Biochemist: The target is thymidylate synthase from Lactobacillaceae, possibly just one domain of it: MEQNDAQKTPISFKGYRIKKLEYGLDVKVSKSDIEIQYGVSKDKKLGQVTITVNFNDESKNSHGILVVTGQFDLEDNLTEDQLHIFLGQNGAAILYPYVRSILSMITALDDNRVKILPTLNFVNLAKNNKIKREQ

The starting binder is this nanobody, numbered sequentially along its chain: QVQLQESGGGLVQAGGSLRLSCAASGRTDSLFAMGWFRQAPGKEREFVAAIYLSGSSTNYADSVKGRFTISRDNAKNTVYLQMNSLKPEDTAVYYCAASNLLNVRSNQNYWGQGTQVTVSS

Here is the predicted structure of the unmutated complex.
């Protein structure tokens, strides 16, 4: 019997980068939403998850766009279903707290206009096609 | 550290066809996407087409849909742009681009030197 560590995951988080940050009184954001995409490199050894936050706080007149990308190393031979679960669903769940923290820090600097991103159920998001595979 | 070499540009009459090639070398295995941009004199560089290297997904600018086809040969690390039904407004320098990032924008791409396409009426 092969001994598997049931807690071992086939992805390894390698960090994140802010891809885009736009914030201020004149930033035009029509609606608040969170978009999540993922994809893999040509050799399928690297994965990326990108979370795009559009936020519009009407009560504080605070608007912005934050795009954060997370890098992951992947085990060999993951199927598309496994990629959707381990990279899309689980990778997004790993990246999202950083996105929340970034947004909160930025908005906290703007005269007590702190915004905290909501709790998300990534299992339900994945099941409902809210986590998009880059085709 | 990726190097891109375009070829296949030239002069063609309106309604004609050209096929551009872009060969990639260096650390190509970590790339996510390759594609084509173009720049006409006095205009900003604009997106033409992209292909994701780990799947079959392609994306095209509206102005070229149905006329241009992007494809790849992973064994040769090469992408192609088949340009059919060419119009004078397609005249531009065509640049190959490659990216280590999902959802590529121009400021994150590796770039080739460009190849001139001229469509005469």
């Amino acid at each position: 019997m092969e001994q598997n560590d049931a807690q071992k995951t086939p992805i390894s988080f390698k960090g994140y980068r802010i891809k885009k940050l736009e914030y201020g009184l004149d930033v035009k954001v029509s609606k608040s939403d969170i978009e999540i995409q993922y994809g893999v490199s040509k050799d399928k050894k690297l994965g990326q998850v990108t979370i795009t936050v559009n936020f519009n706080d009407e009560s504080k007149n605070s608007h912005g766009i934050l795009v954060v990308t997370g890098q992951f190393d992947l085990e060999d031979n993951l199927t598309e279903d496994q990629l959707h679960i381990f990279l899309g669903q689980n990778g997004a769940a790993i990246l999202y707290p950083y996105v929340r923290s970034i947004l909160s820090m930025i908005t906290a600097l703007d005269d007590n206009r702190v915004k905290i991103l909501p709790t998300l159920n990534f299992v339900n998001l994945a099941k409902n096609n809210k986590i998009k595979r880059e085709q | 550290q990726v190097q891109l070499q375009e070829s296949g540009g030239g002069l063609v009459q309106a309604g004609g066809s050209l096929r551009l090639s872009c060969a990639a070398s260096g650390r190509t295995d970590s790339l996510f996407a390759m594609g084509w941009f173009r720049q006409a004199p006095g205009k900003e560089r604009e997106f033409v087409a992209a292909i994701y290297l780990s799947g079959s997904s392609t994306n095209y600018a509206d102005s070229v849909k149905g006329r241009f086809t992007i494809s790849r040969d992973n064994a040769k690390n090469t992408v192609y742009l088949q340009m059919n039904s060419l119009k004078p407004e397609d005249t531009a320098v065509y640049y190959c681009a490659a990216s280590n990032l999902l959802n590529v924008r121009s400021n994150q791409n590796y770039w080739g030197q460009g190849t001139q396409v001229t469509v005469s009426s």

Where do they meet?

Structural biologist: On target strands carrying Lys19, Gln37 to Val40, Leu46 to Gln48 and Arg133, along with the Ser41 to Lys44 loop and the tail residues Glu134 and Gln135. All structures and outcomes here are computed predictions, and none is a measurement.

Biochemist: The first trial is L102I, in CDR3. The binder's Leu102 lies against the target's Gln37, Tyr38, Gly39, Gln48 and Glu134, and its backbone hydrogen-bonds to Gln48. What happens?

Structural biologist: The substitution is predicted to improve binding and is kept. Ile102 retains those contacts and adds the target's Thr50, so its branching probably fits the strand surface better.

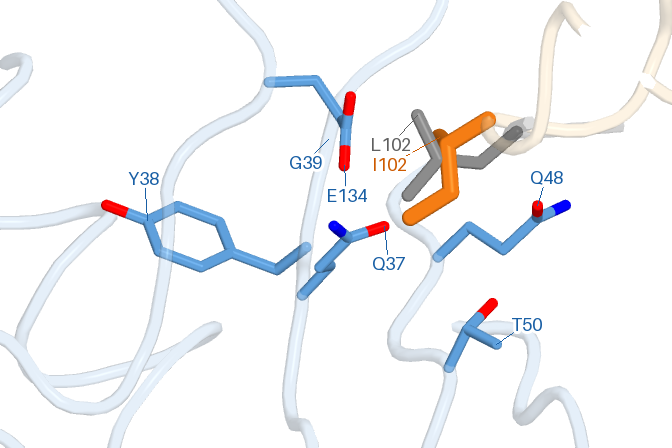
L102I beside target Gln37, Tyr38, Gly39, Gln48 and Thr50, with the old side chain gray, the new one orange and target residues blue. Throughout, dashed lines are the polar contacts of just the one model drawn; the text goes by what most predictions agree on, which may be fewer bonds.

Biochemist: What about S30M with N100Y? Ser30 in CDR1 grazes the target's Ser41 and Leu46, and the backbone of Asn100 in CDR3 bonds to Gln48.

Structural biologist: The pair badly underperforms in silico, with no reliable binding mode. Added bulk may be responsible, but I can't say at which position.

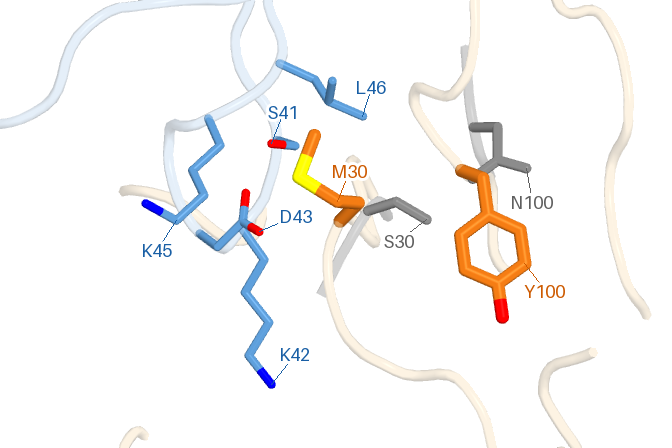
S30M and N100Y overlaid on the earlier pose, with target Ser41, Asp43 and Leu46.

Biochemist: Next is S54F, in CDR2. Ser54 touches the target's Val40 and hydrogen-bonds to Arg133.

Structural biologist: It is predicted to be very harmful, and the nanobody has no settled placement. Phenylalanine lacks the hydroxyl and probably needs more room than this spot offers.

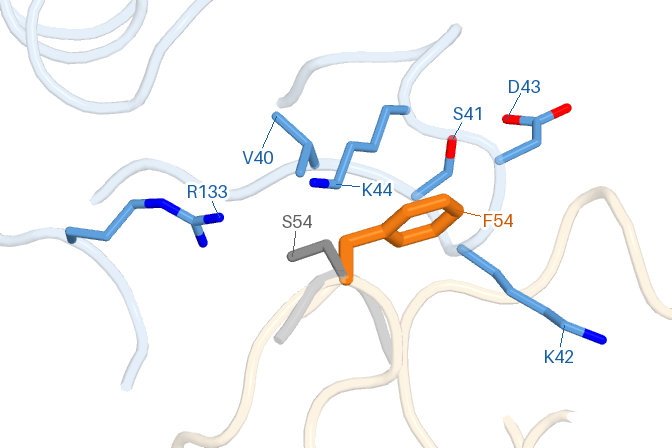
S54F overlaid on the earlier pose, near target Val40, Lys44 and Arg133.

Biochemist: And S54G with N100L, replacing that serine and the asparagine whose backbone meets the target's Gln48?

Structural biologist: This outperforms the best design so far in silico, and both substitutions are carried forward. Gly54 bonds to Arg133 through its backbone, and Leu100 keeps the Gln48 bond, although the binder's Tyr52 loses a hydrogen bond to the target's Glu134. Glycine may let CDR2 settle more comfortably, but either change could account for the gain.

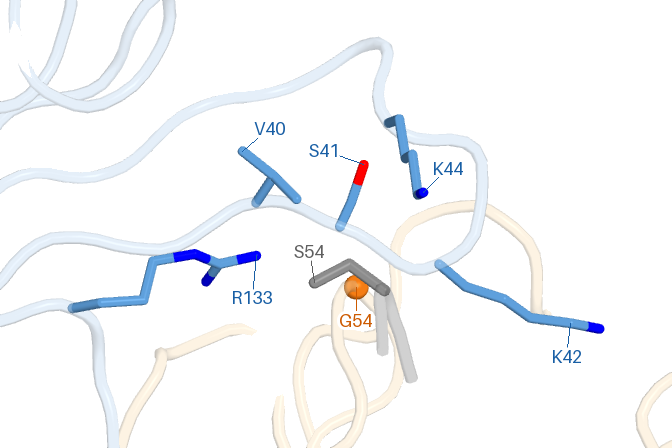
S54G with target Val40, Lys42 and Arg133.

Biochemist: Now D29Y with T58L. Asp29 in CDR1 rests against the target's Asp43, sharing a backbone hydrogen bond despite their like charges. Thr58 in CDR2 just brushes Gln135.

Structural biologist: Together they are predicted to impair binding severely, leaving no dependable pose. Any relief from charge repulsion seems outweighed, perhaps because tyrosine disturbs the backbone pairing, though the two effects aren't separated.

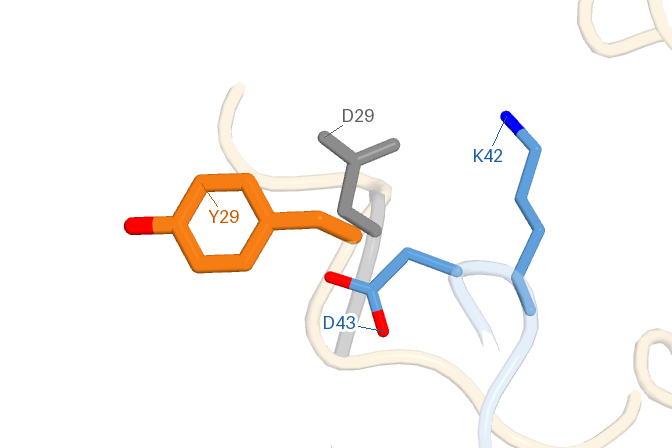
D29Y overlaid on the earlier pose, next to target Lys42 and Asp43.

Biochemist: How does S30D with Y52S fare? Ser30 skims the target's Ser41 and Leu46. Tyr52 in CDR2 lies against Glu134 and Gln135 and bonds to the Gln135 backbone.

Structural biologist: The combination is predicted to be helpful and becomes the best design so far. Asp30 packs against Leu46, despite having the target's Asp43 nearby, while Ser52 touches only Glu134. The binder's Asp29 also gains a salt bridge to the target's Lys42. That bridge may explain the benefit, but neither substitution can take sole credit.

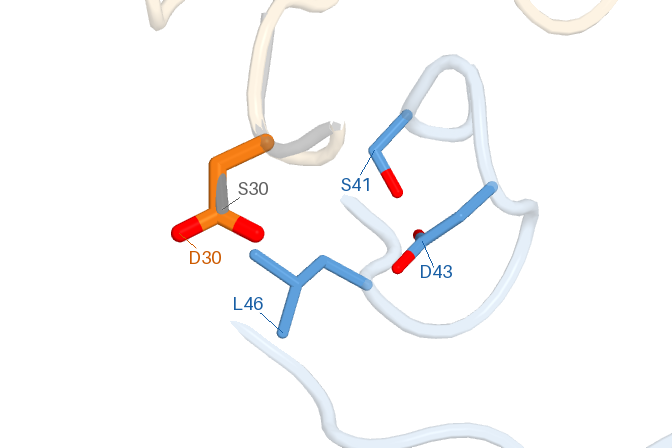
S30D among target Ser41, Asp43 and Leu46.

Biochemist: Then F32Y with T58Y. Phe32 in CDR1 covers the target's Gly39, Val40, Ser41, Leu46, Gly47 and Gln48, while Thr58 now has no consistent contact.

Structural biologist: A large loss of binding is predicted, with no trustworthy pose. I suspect position 32, where a hydroxyl could be costly to bury in close packing, but Tyr58 may contribute.

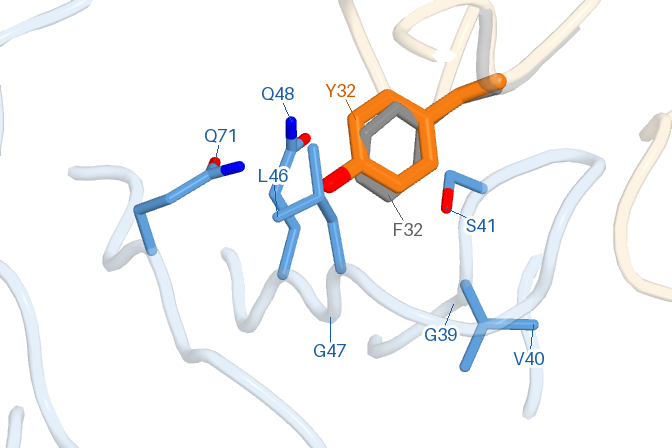
F32Y overlaid on the earlier pose, with target Gly39, Ser41, Leu46 and Gln48.

Biochemist: What of L31V alone? Leu31 in CDR1 makes a backbone-to-backbone hydrogen bond with the target's Lys42.

Structural biologist: It underperforms sharply in silico, and the docking becomes uncertain. The contacts don't explain this, since valine has the same backbone groups. Leucine may support the shape of CDR1.

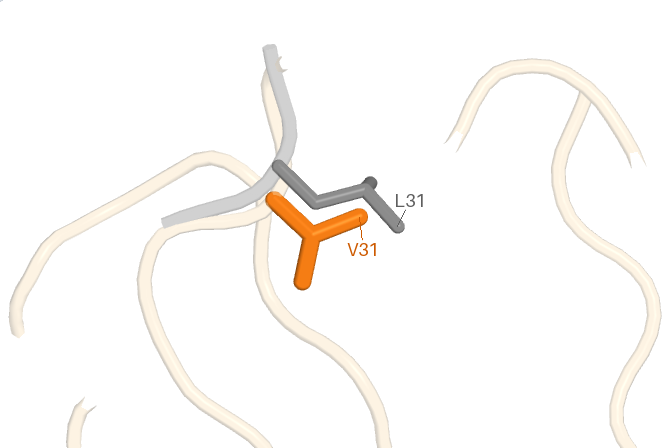
L31V, with no target residue close enough to be drawn.

Biochemist: And L31F with N59P? Leu31 has that bond to the target's Lys42, and Asn59 in CDR2 lightly touches Gln135.

Structural biologist: They are predicted to be very harmful, and no clear pose emerges. Phenylalanine could reshape CDR1, or proline, which lacks a backbone NH, could disrupt the binder's structure around position 59.

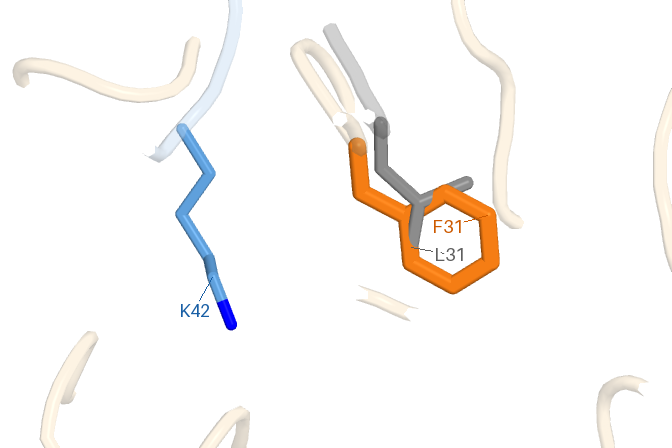
L31F overlaid on the earlier pose, beside target Lys42.

Biochemist: Take S57Y. Ser57 in CDR2 hydrogen-bonds to the backbone of the target's Glu134 and lies against Gln135.

Structural biologist: This is predicted to impair binding. Tyr57 packs against Arg133 and Glu134 but gives up the hydrogen bond. Farther away, the binder's Asp29 loses a backbone bond to the target's Lys42, and the binder's Ser106 loses one to Lys19. The ring may nudge the whole nanobody out of position.

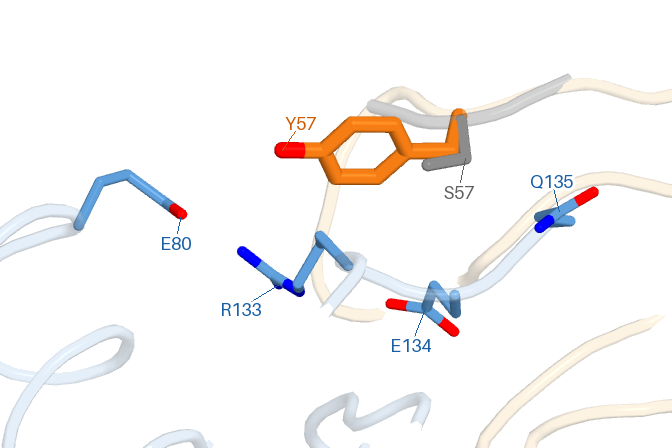
S57Y with target Arg133, Glu134 and Gln135.

Biochemist: What if S57Y comes with F32Q, replacing both the serine at the target's tail and the ring lying across Gly39 and Leu46?

Structural biologist: That variant underperforms heavily in silico and has no convincing pose. S57Y alone still docks, so F32Q probably causes the extra damage. Flexible, polar glutamine is a poor substitute for a flat hydrophobic ring.

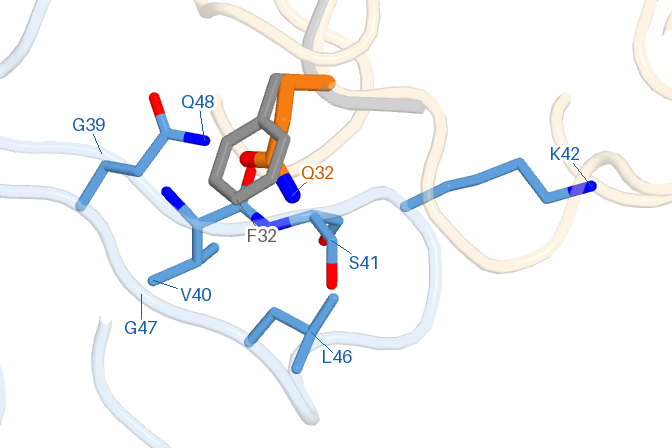
F32Q overlaid on the earlier pose, by target Gly39, Val40, Leu46 and Gln48.

Biochemist: Next, D30G with L100S. Asp30 touches the target's Leu46 near Asp43, and the Leu100 backbone bonds to Gln48.

Structural biologist: Predicted binding is greatly impaired, and the placement is unresolved. Glycine removes the side chain that meets Leu46 and may loosen CDR1, while serine could support CDR3 less well. Either might be responsible.

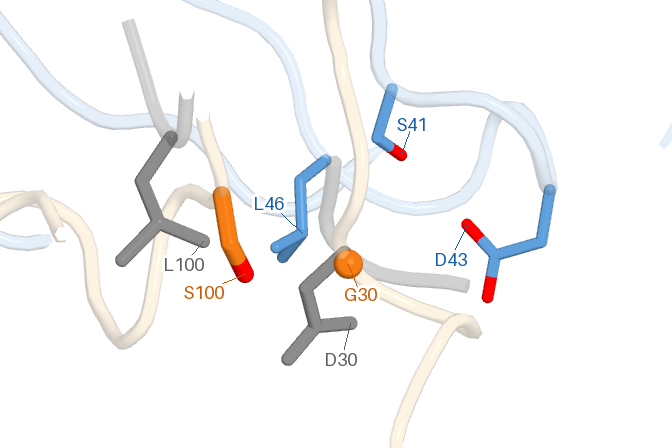
D30G and L100S overlaid on the earlier pose, with target Ser41, Asp43 and Leu46.

Biochemist: How about F32P by itself, where the ring spans the target's Gly39 to Ser41 and Leu46 to Gln48?

Structural biologist: Proline is predicted to be highly harmful, with no credible complex. It probably cannot cover that patch, and it also constrains the CDR1 backbone.

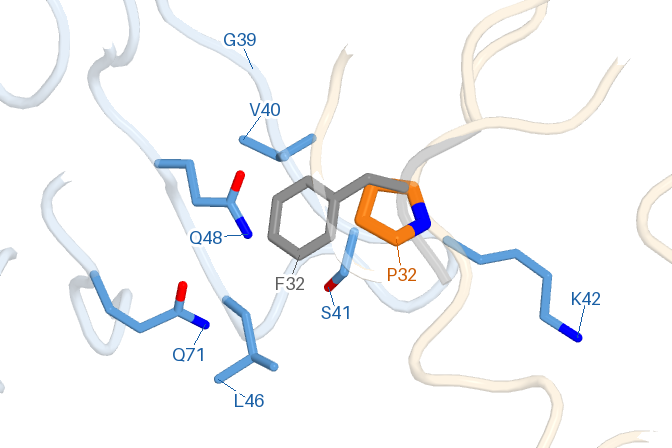
F32P overlaid on the earlier pose, near target Gly39, Val40, Leu46 and Gln48.

Biochemist: And F32L with I102L? Phe32 has that same patch, and Ile102 sits on the target's Gln37 to Gly39, Gln48 and Glu134.

Structural biologist: In silico this greatly underperforms the best design so far, and the pose is undefined. The starting design docks with Leu102, which makes F32L the likelier cause. Hydrophobicity alone seems insufficient at position 32.

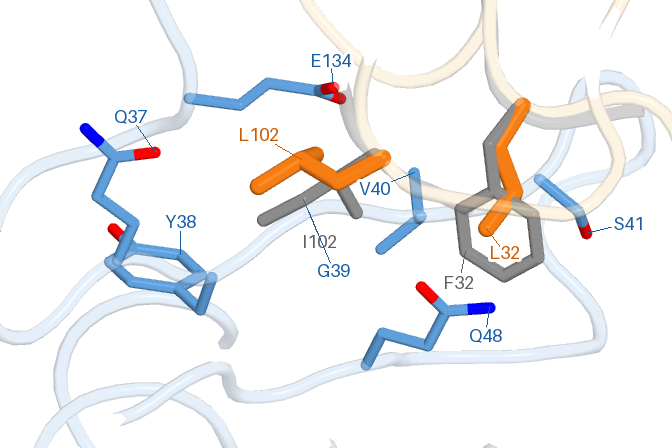
I102L and F32L overlaid on the earlier pose, with target Gln37, Tyr38, Gly39, Val40 and Gln48.

Biochemist: Consider D29Y with S57K. Asp29 now pairs its backbone with the target's Lys42 and Asp43 and forms the Lys42 salt bridge. Ser57 bonds to the Glu134 backbone.

Structural biologist: These are predicted to be strongly harmful, and the binder finds no definite position. Tyrosine cannot make the salt bridge, and lysine may not reproduce serine's short hydrogen bond. Their shares are unknown.

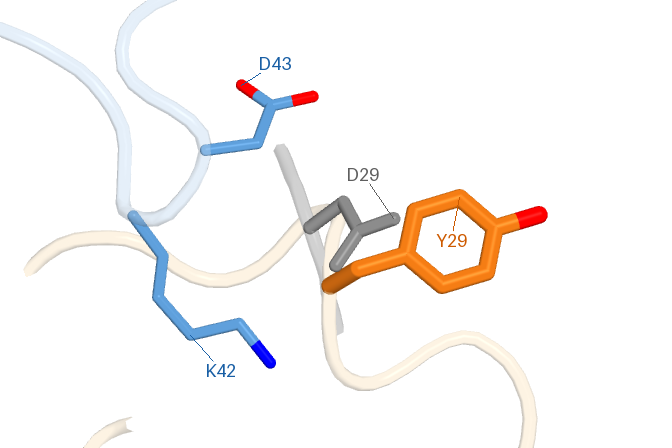
D29Y overlaid on the earlier pose, alongside target Lys42 and Asp43.

Biochemist: What about D30Y with T58L? Asp30 rests on the target's Leu46, and Thr58 makes no lasting contact.

Structural biologist: The pair underperforms in silico, though it still docks. Tyr30 keeps the Leu46 contact, Leu58 grazes Gln135, and the binder's Asn107 loses its packing against the target's Lys19. Removing the charge beside Asp43 brings no net benefit here. Since Leu58 permits docking, D29Y looks more suspect in their earlier pairing.

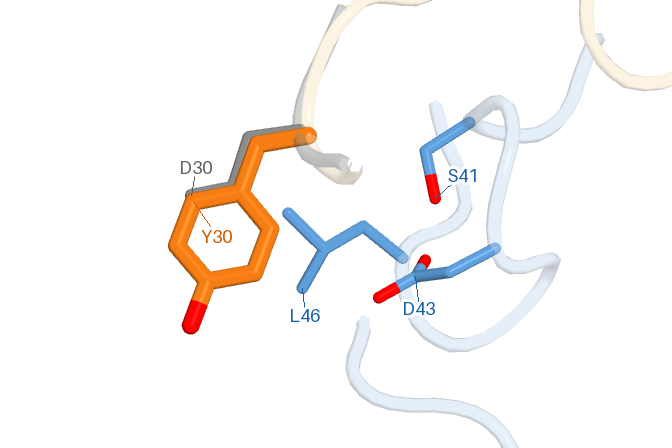
D30Y beside target Ser41, Asp43 and Leu46.

Biochemist: Now G55P with I102V. Gly55 in CDR2 has only a glancing contact with the target's Arg133, while Ile102 covers Gln37 to Gly39, Gln48 and Glu134.

Structural biologist: They are predicted to impair binding substantially. Pro55 reaches Val40, Glu80 and Arg133, but the binder's Gly54 loses its Arg133 bond and Ser52 leaves Glu134. Val102 keeps only Gly39 and Gln48. A distorted CDR2 and reduced CDR3 packing could both contribute.

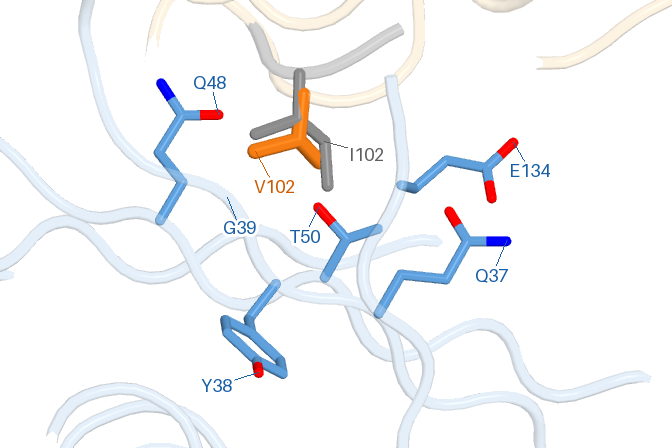
I102V with target Gln37, Tyr38, Gly39, Gln48 and Glu134.

Biochemist: And G54Y with L100T? Those residues bond through their backbones to the target's Arg133 and Gln48, respectively.

Structural biologist: The variant falls far behind in silico, without a reliable pose. Crowding at position 54 would agree with the S54F result, although Thr100 may also matter.

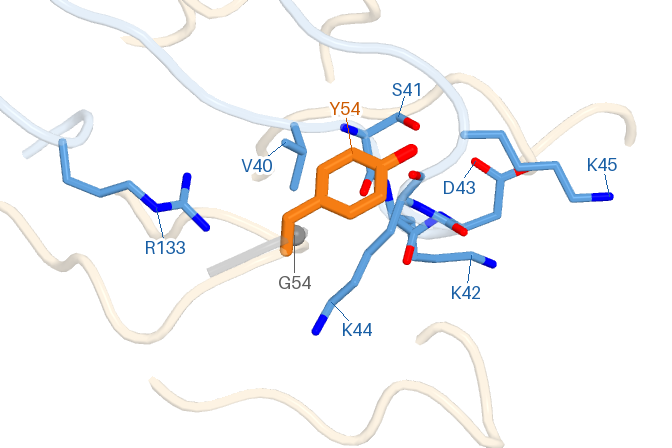
G54Y overlaid on the earlier pose, near target Val40, Lys44 and Arg133.

Biochemist: Which design is best overall?

Structural biologist: The one with S30D, Y52S, S54G, N100L and I102 in place of leucine. It has a confidently modelled interface and is predicted to bind far better than the starting design: QVQLQESGGGLVQAGGSLRLSCAASGRTDDLFAMGWFRQAPGKEREFVAAISLGGSSTNYADSVKGRFTISRDNAKNTVYLQMNSLKPEDTAVYYCAASLLINVRSNQNYWGQGTQVTVSS

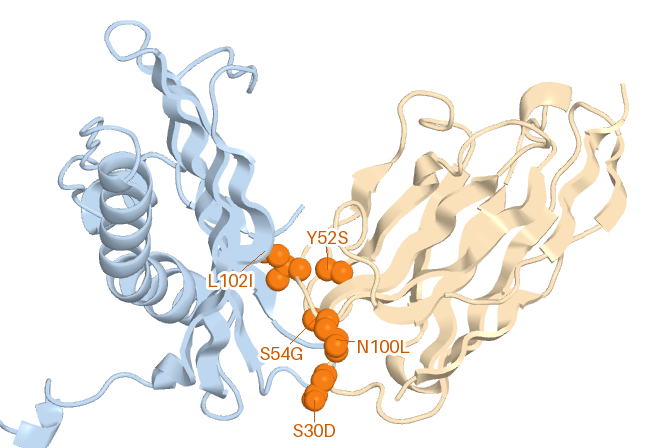
The final complex, with the target pale blue, the binder pale orange and the side chains that differ from the start as orange spheres.

Biochemist: So what does this target want from a binder?

Structural biologist: The predictions favor hydrophobic cover over the strands around its Gly39 and Gln48, supplied by the binder's Phe32 and Ile102. Every variant replacing Phe32 loses its pose, and isoleucine outperforms leucine at 102.

At the target's Lys42 and Asp43, they favor backbone pairing through the binder's Asp29 and Leu31, with an acidic side chain at 29 for the salt bridge. The binder's Thr28, Leu53, Asn74 and Asn77 also engage Lys42, and Leu101, Ser106 and Asn107 meet the target's Lys19, though none of these is varied.

Facing the target's Arg133 to Gln135, they favor small CDR2 residues: Ser52, Gly54 and a hydrogen-bonding Ser57. The binder's Asp30 and Leu100 belong in the favored design too, but, like Ser52 and Gly54, each enters with a partner, so its own contribution is uncertain.

The predictions argue against aromatic rings at binder positions 54 and 57, against replacing Phe32 or Leu31 even conservatively, and, less directly, against tyrosine at 29 and proline in CDR2.